# A minibinder interface on a Megamimivirinae GTP-binding protein-like protein

The target is a GTP-binding protein-like protein from Megamimivirinae, or possibly one domain of it. Its binding site is largely helical, with aromatic and aliphatic side chains set among polar and charged ones. The binder is a 78-residue minibinder of three helices.

Target sequence: MNVDSTMINRIKNLNPKLFVTEIVDNNMTFTPEQDDGHIEYKRTLADCSNKKAEKYATQMRWRITENVRNQCATYFIGVDDDGTVVGLTEDEIIDCVKRFIDIASTISASITGIQLIHINSMLIIKIGVKIKKIYDNYLVEFGEKF

Starting binder sequence: DDESRELVREFLTKLLLSKEAVRTDTSRENFIYAYRYQKRVDKELDRAFKKGKISEEDYRKIKRMIKKFIKFVEKQLQ

Structure prediction before any mutation:
């Protein structure tokens, strides 16, 4: 009768290869979102039109580009730009993950993991996303020309 | 030195990522992002050079590559 893992199962039903975890962190806080860097806040993606999805795909590409060493970005959904935790309903979480998968696929990016985070009575998601790293033979050629 | 080589690698990677981004998505919005990003990287390169973290030879070569890319992006945005 216990269904406490239902959200993890619902998310995995969208894509069984997703790595999904769940934690409680009542002390987690957020500073205002920075323009630079690889961390993006979204209040929600549940109301994301196709036009917004295109804009968000471009934004995602550049958040990933900001993390030159790892070529990955981190999203917190359920958090406003000013760092205020707003939270998401369970249905909104499913819609946000669906939309995030579509946005990431637009730029051929892969989701590295999804974490459900309980902050007091609110629930948010943390999603990691990466692209395939650009390697090294161009950099070697650059060094050889020196 | 290892720190200098790592910085050079990072600057080159930032440039390569920007080139790949605009190669695969030619939208105006994407070029605007590329412009803003590389303008910031250009400033980061100046700061690294002023702090003595990269050689003058590496600085000049990377700077020329960044400026060439920015000029290309500016032409696309006209």
């Amino acid at each position: 009768m216990n269904v406490d893992s239902t959200m993890i199962n619902r998310i995995k039903n969208l894509n069984p290869k997703l790595f999904v975890t769940e934690i409680v962190d009542n002390n987690m806080t957020f500073t205002p979102e920075q323009d630079d860097g690889h961390i993006e806040y979204k209040r929600t993606l549940a109301d994301c039109s196709n036009k917004k999805a295109e804009k968000y795909a471009t934004q995602m590409r550049w958040r990933i580009t900001e993390n030159v060493r790892n070529q990955c970005a981190t999203y917190f959904i359920g958090v406003d730009d000013d760092g205020t935790v707003v939270g998401l309903t369970e249905d909104e979480i499913i819609d946000c993950v669906k939309r995030f998968i579509d946005i990431a696929s637009t730029i051929s990016a892969s989701i590295t993991g999804i974490q459900l985070i309980h902050i007091n009575s609110m629930l948010i998601i943390k999603i990691g996303v990466k692209i395939k790293k650009i390697y090294d033979n161009y950099l070697v050629e650059f060094g050889e020309k020196f | 030195d290892d720190e200098s080589r790592e910085l050079v690698r990072e600057f080159l990677t930032k440039l390569l990522l920007s080139k790949e981004a605009v190669r695969t998505d030619t939208s105006r919005e994407n070029f605007i992002y590329a412009y803003r990003y590389q303008k910031r990287v250009d400033k980061e390169l100046d700061r690294a050079f002023k702090k003595g973290k990269i050689s003058e030879e590496d600085y000049r070569k990377i700077k020329r590559m960044i400026k060439k890319f920015i000029k290309f992006v500016e032409k696309q945005l006209q």

Nothing here is measured experimentally; structures and binding effects alike are computational predictions. Each variant is made from, and compared with, the template, meaning the best design so far. Replacements are carried forward only where a new template is declared.

## The target's central helix and adjoining loop

Under A34I/R40Q, the predicted affinity moves sharply downward. In the template's second helix, Ala34 rests against target Trp62, while Arg40 forms salt bridges with target Asp36 and Glu66. The variant cannot be placed reliably on the target, so crowding by isoleucine and loss of charge pairing remain conjectures.

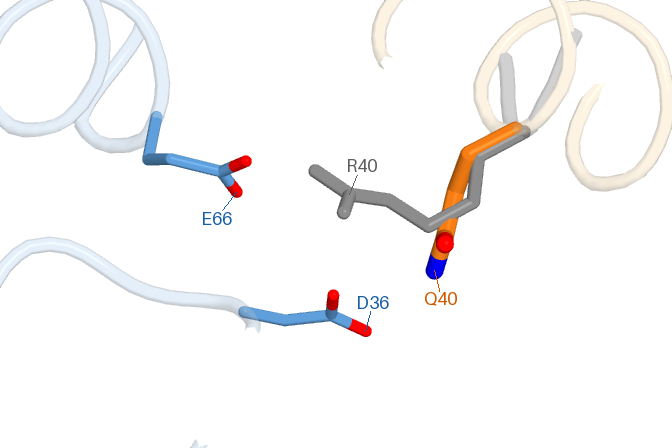
R40Q near target Asp36 and Glu66, with the variant overlaid on the template's position, the old side chain gray, the new one orange and target residues blue. Throughout, dashed lines are the polar contacts of just the one model drawn; the discussion ignores those that don't recur across predictions.

If A21N/R36K were made, binding would probably be improved. In the first helix, Asn21 keeps alanine's contacts with target Arg61 and Trp62 and adds a hydrogen bond to target Thr65. Binder position 36 has no persistent contact with either side chain, making the new bond the likelier, though unproven, cause. This variant becomes the template.

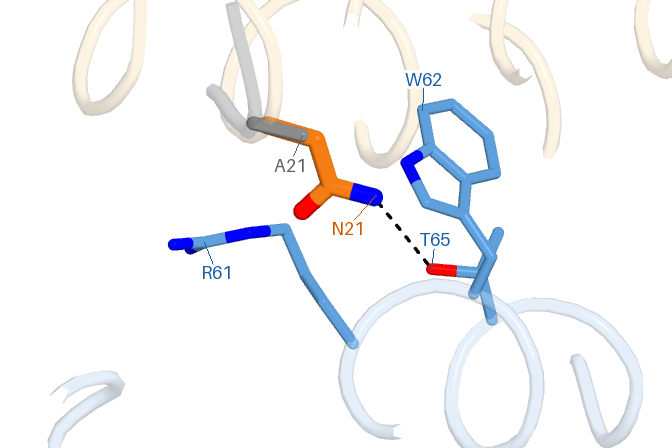
A21N beside target Arg61, Trp62 and Thr65.

Introducing N21T/D58L gives a large decline in predicted binding. Binder Thr21 hydrogen-bonds to target Arg61 instead of Thr65, and binder Ser18 loses contact with target Trp62. In the third helix, Leu58 meets target Phe146 more fully than aspartate does. Branched threonine may fit poorly, but the two effects cannot be separated.

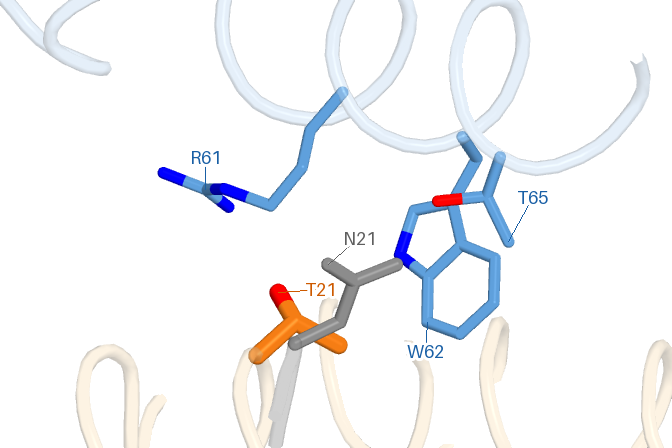
N21T beside target Arg61, Trp62 and Thr65.

The takeaway for T13L/V22L is that modelled binding improves. Binder Leu13 retains threonine's contact with target Val68 and also reaches target Leu139, plausibly filling a hydrophobic gap between them. Neither valine nor leucine at binder position 22 makes a lasting contact at this stage. Both replacements enter the template, their individual shares unknown.

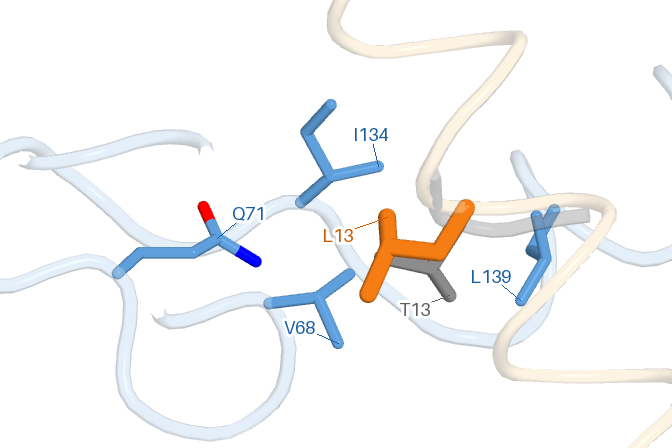
T13L among target Val68, Gln71, Ile134 and Leu139.

Under K14E, the computed affinity moves downward. Either side chain lies against target Val68, so the contacts do not explain the decline. The charge reversal may be unfavorable near target Glu66 or the binder's own Glu10.

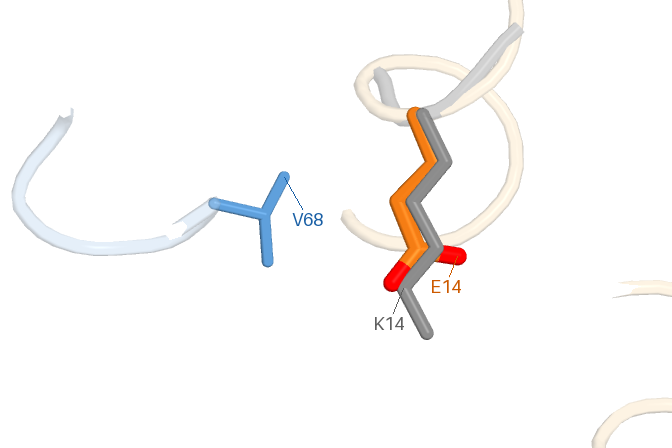
K14E next to target Val68.

If E10S/L13Q were made, binding would probably be compromised. Binder Ser10 forfeits glutamate's salt bridge to target Arg69 and only grazes target Val68. Binder Gln13 still contacts target Val68 and Leu139, adding a hydrogen bond to the former's backbone. That bond apparently fails to offset the lost ion pair, the cost of a polar amide in a hydrophobic spot, or both.

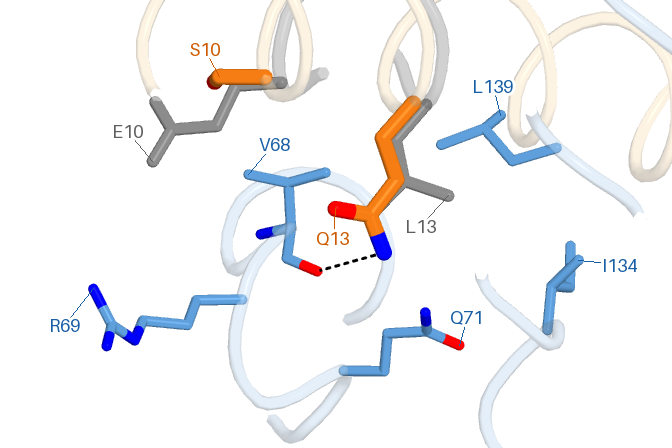
E10S/L13Q with target Val68, Arg69 and Leu139.

## The aromatic surfaces of target Trp62 and Phe146

Introducing A34G gives no appreciable shift in predicted binding. Without alanine's methyl group, this second-helix position scarcely reaches target Trp62, which suggests that the original contact contributes little.

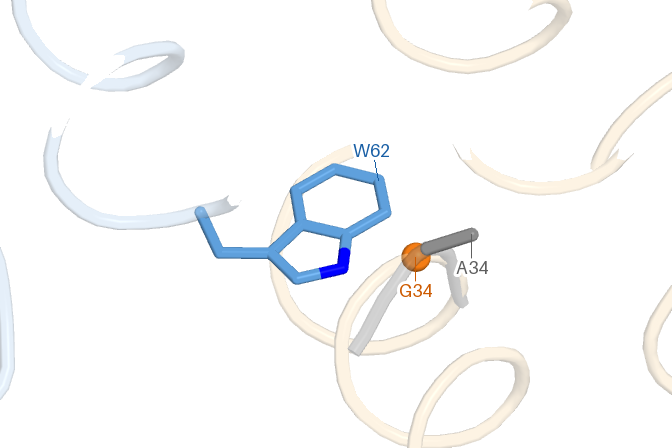
A34G next to target Trp62.

For N30S, the prediction is that binding improves. In the second helix, Ser30 preserves asparagine's hydrogen bond to target Trp62 but no longer touches target Thr58. Binder Asp25 now settles against that threonine and binder Leu22 against the tryptophan, although binder Leu15 leaves target Phe142. The smaller side chain may let its neighbors approach more closely. This variant becomes the template.

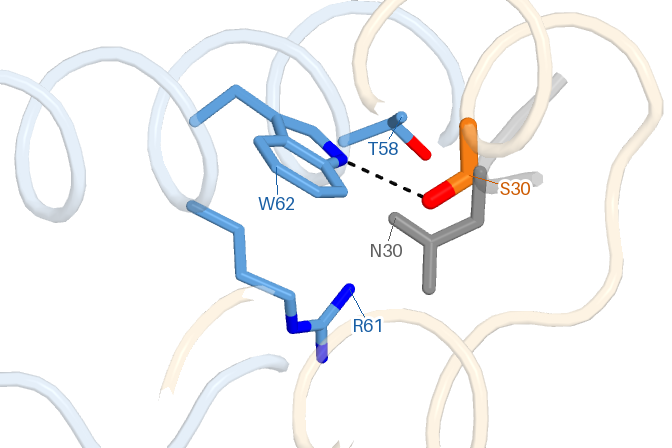
N30S with target Thr58, Arg61 and Trp62.

Under D58T, the expected affinity hardly moves. Binder Asp58 touches target Phe146 in the current template, whereas threonine has no consistent partner, so this contact seems dispensable. Elsewhere, target Arg61 exchanges its salt bridge with binder Asp25 for a hydrogen bond with binder Thr24.

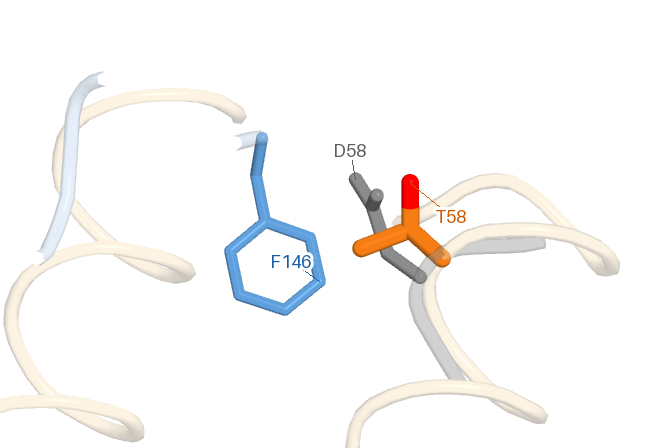
D58T near target Phe146.

## The binder's first helix and following loop

If K14L/N21K were made, binding would probably be severely compromised. In the template, Lys14 contacts target Val68, and Asn21 sits against target Arg61 and Trp62 while bonding to Thr65. No dependable arrangement emerges for the variant. A long, positive lysine beside the target arginine could clash or be repelled, and removing binder Lys14 may also contribute.

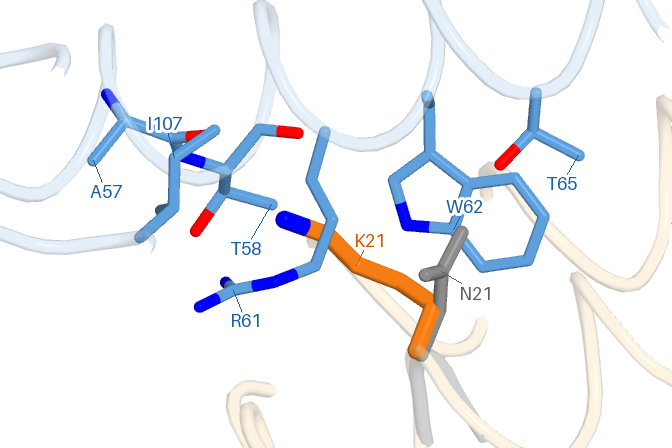
N21K, overlaid on the template's position, near target Thr58, Arg61, Trp62 and Thr65.

Introducing N21M gives a steep decline in computed binding. Methionine touches target Arg61, Trp62 and Thr65 but lacks asparagine's hydrogen bond, and binder Glu10, Leu22 and Asp25 each lose packing contacts. Since the original alanine also lacks that bond, added bulk probably contributes to a penalty this large.

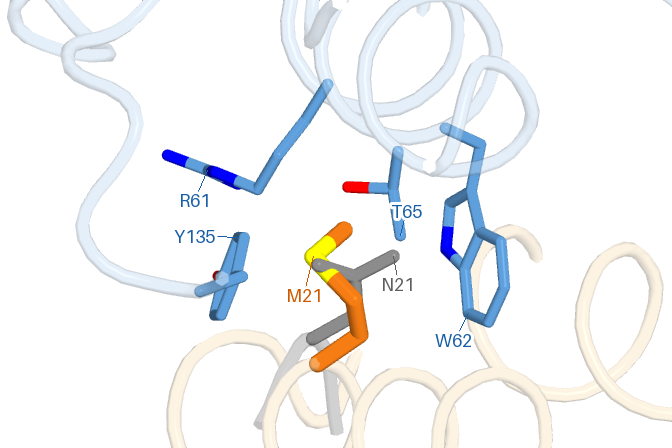
N21M among target Arg61, Trp62, Thr65 and Tyr135.

The takeaway for D25S is that predicted binding deteriorates. In the binder's loop, serine keeps aspartate's hydrogen bond to target Thr58 but loses the packing there and the salt bridge to target Arg61. Binder Leu22 also parts from target Trp62. Because the bridge disappears without penalty under D58T, looser packing or loss of the charge itself may matter more.

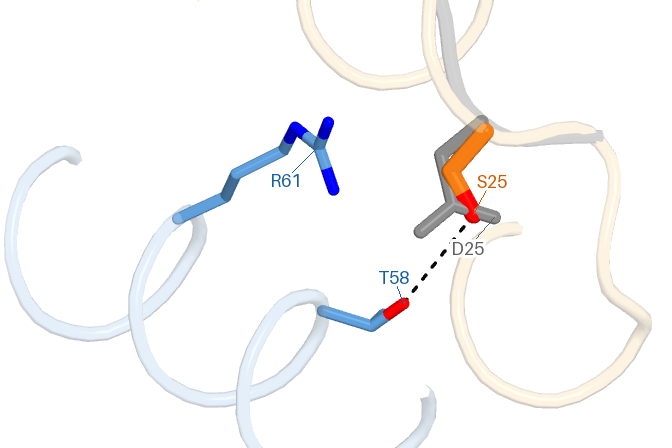
D25S beside target Thr58 and Arg61.

Under K14N, the modelled affinity falls. The shorter asparagine only brushes target Val68, while binder Tyr37 loses its hydrogen bond to the backbone of target Thr65 and binder Asp25 loses its salt bridge. Together with K14E, this suggests that lysine's positive charge, perhaps aided by its reach, suits the position.

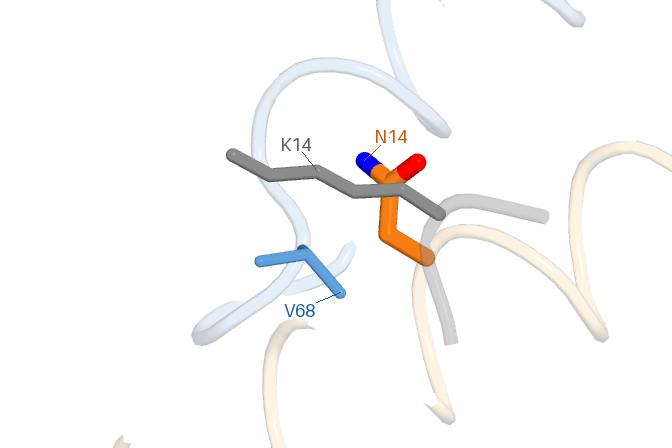
K14N next to target Val68.

If V8L/E20D were made, binding would probably be almost untouched. Binder Leu8 gives up valine's contact with target Phe146, and binder Asp20 trades glutamate's contact with target Tyr135 for a faint one with target Tyr138. Binder Tyr37 also disengages from target Thr65, and binder Asp25 again loses its bridge. None of these interactions appears essential here.

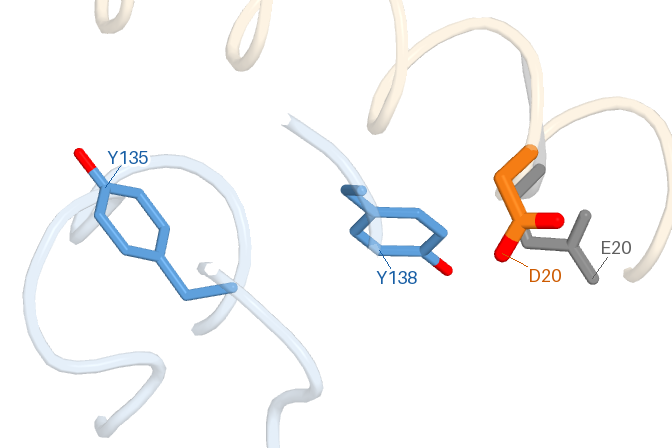
E20D near target Tyr135 and Tyr138.

## The binder's second and third helices and their neighbors

Introducing E10Y/Y37W gives a decline in expected binding. Binder Tyr10 loses the salt bridge to target Arg69 and merely skims target Val68. Binder Trp37 keeps tyrosine's contacts with target Trp62, Thr65 and Glu66 and extends to Val68, but its hydrogen bond moves from the Thr65 backbone to Glu66. The resemblance to E10S/L13Q implicates the lost glutamate, although neither variant isolates it.

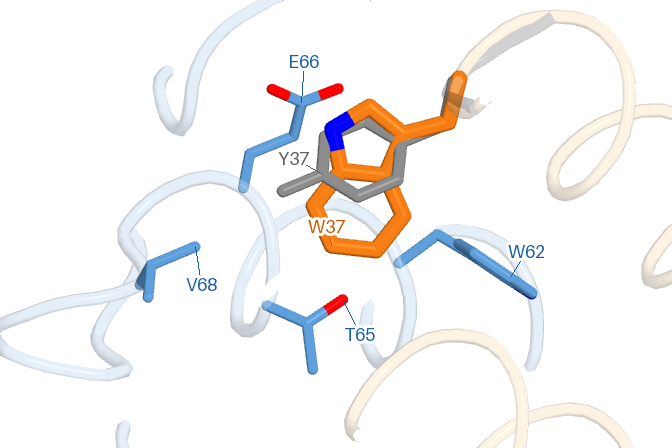
Y37W with target Trp62, Thr65, Glu66 and Val68.

For I62V, the prediction is that binding holds steady. Valine, like isoleucine, reaches target Phe146 from the third helix, so the extra carbon seems unnecessary. Target Arg61 again switches from binder Asp25 to Thr24 without evident cost.

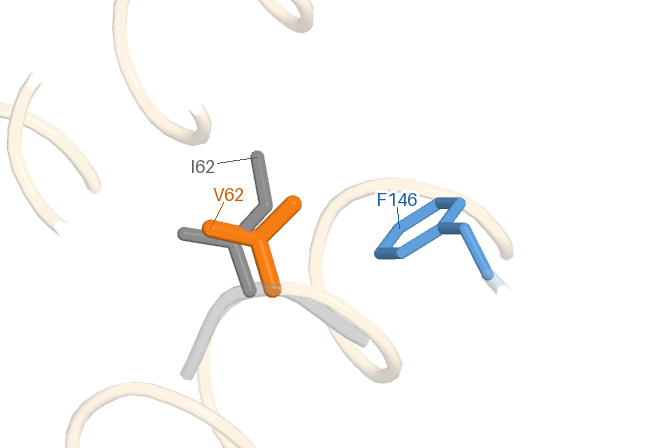
I62V next to target Phe146.

Under D25S/Y37H, the predicted affinity moves far downward. Binder Ser25 retains only glancing contact with target Thr58 and Arg61. Binder His37 still lies against target Trp62 and Thr65, but exchanges the backbone hydrogen bond for one to target Glu66, against which it no longer packs. The decline exceeds that of D25S alone, suggesting that the smaller, more polar ring adds a penalty.

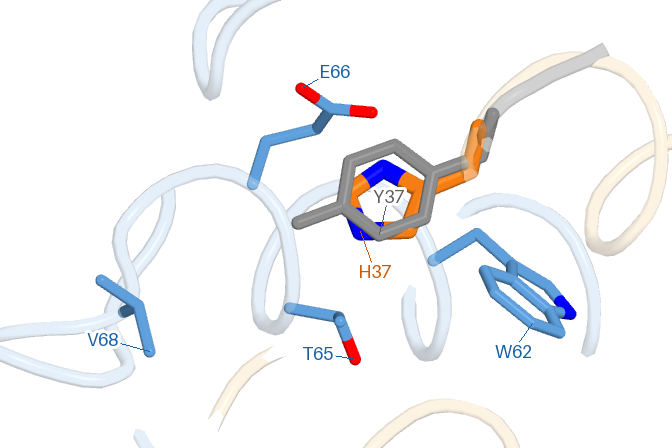
Y37H with target Trp62, Thr65, Glu66 and Val68.

## The interface as a whole

The best design carries T13L/A21N/V22L/N30S/R36K. It is predicted to bind far better than the starting design, and its interface is modelled with confidence.

Final binder sequence: DDESRELVREFLLKLLLSKENLRTDTSRESFIYAYKYQKRVDKELDRAFKKGKISEEDYRKIKRMIKKFIKFVEKQLQ

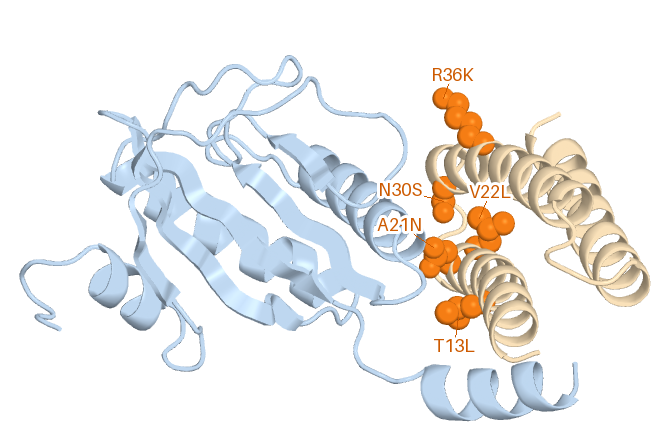
The final complex, with the target pale blue, the binder pale orange and side chains that differ from the start as orange spheres.

The predictions favor a binder that surrounds target Trp62 closely without crowding it. On the binder, this means asparagine at 21 to hydrogen-bond with target Thr65, a small polar serine at 30, aspartate at 25 facing target Thr58 and Arg61, and probably tyrosine at 37. Toward target Val68, Arg69 and Leu139, they favor binder Lys14 and, on evidence from paired replacements, acidic Glu10 and hydrophobic Leu13. Binder Leu12, Leu16 and Leu17 cover the target's hydrophobic C-terminal region, though they remain untested.

The predictions disfavor long side chains at binder position 21 and the tested departures from Lys14 and Asp25. Less certainly, they argue for keeping binder position 34 small and Arg40 charged. Binder positions 8, 20, 58 and 62 tolerate the modest replacements V8L/E20D, D58T and I62V, but show no predicted gain from them.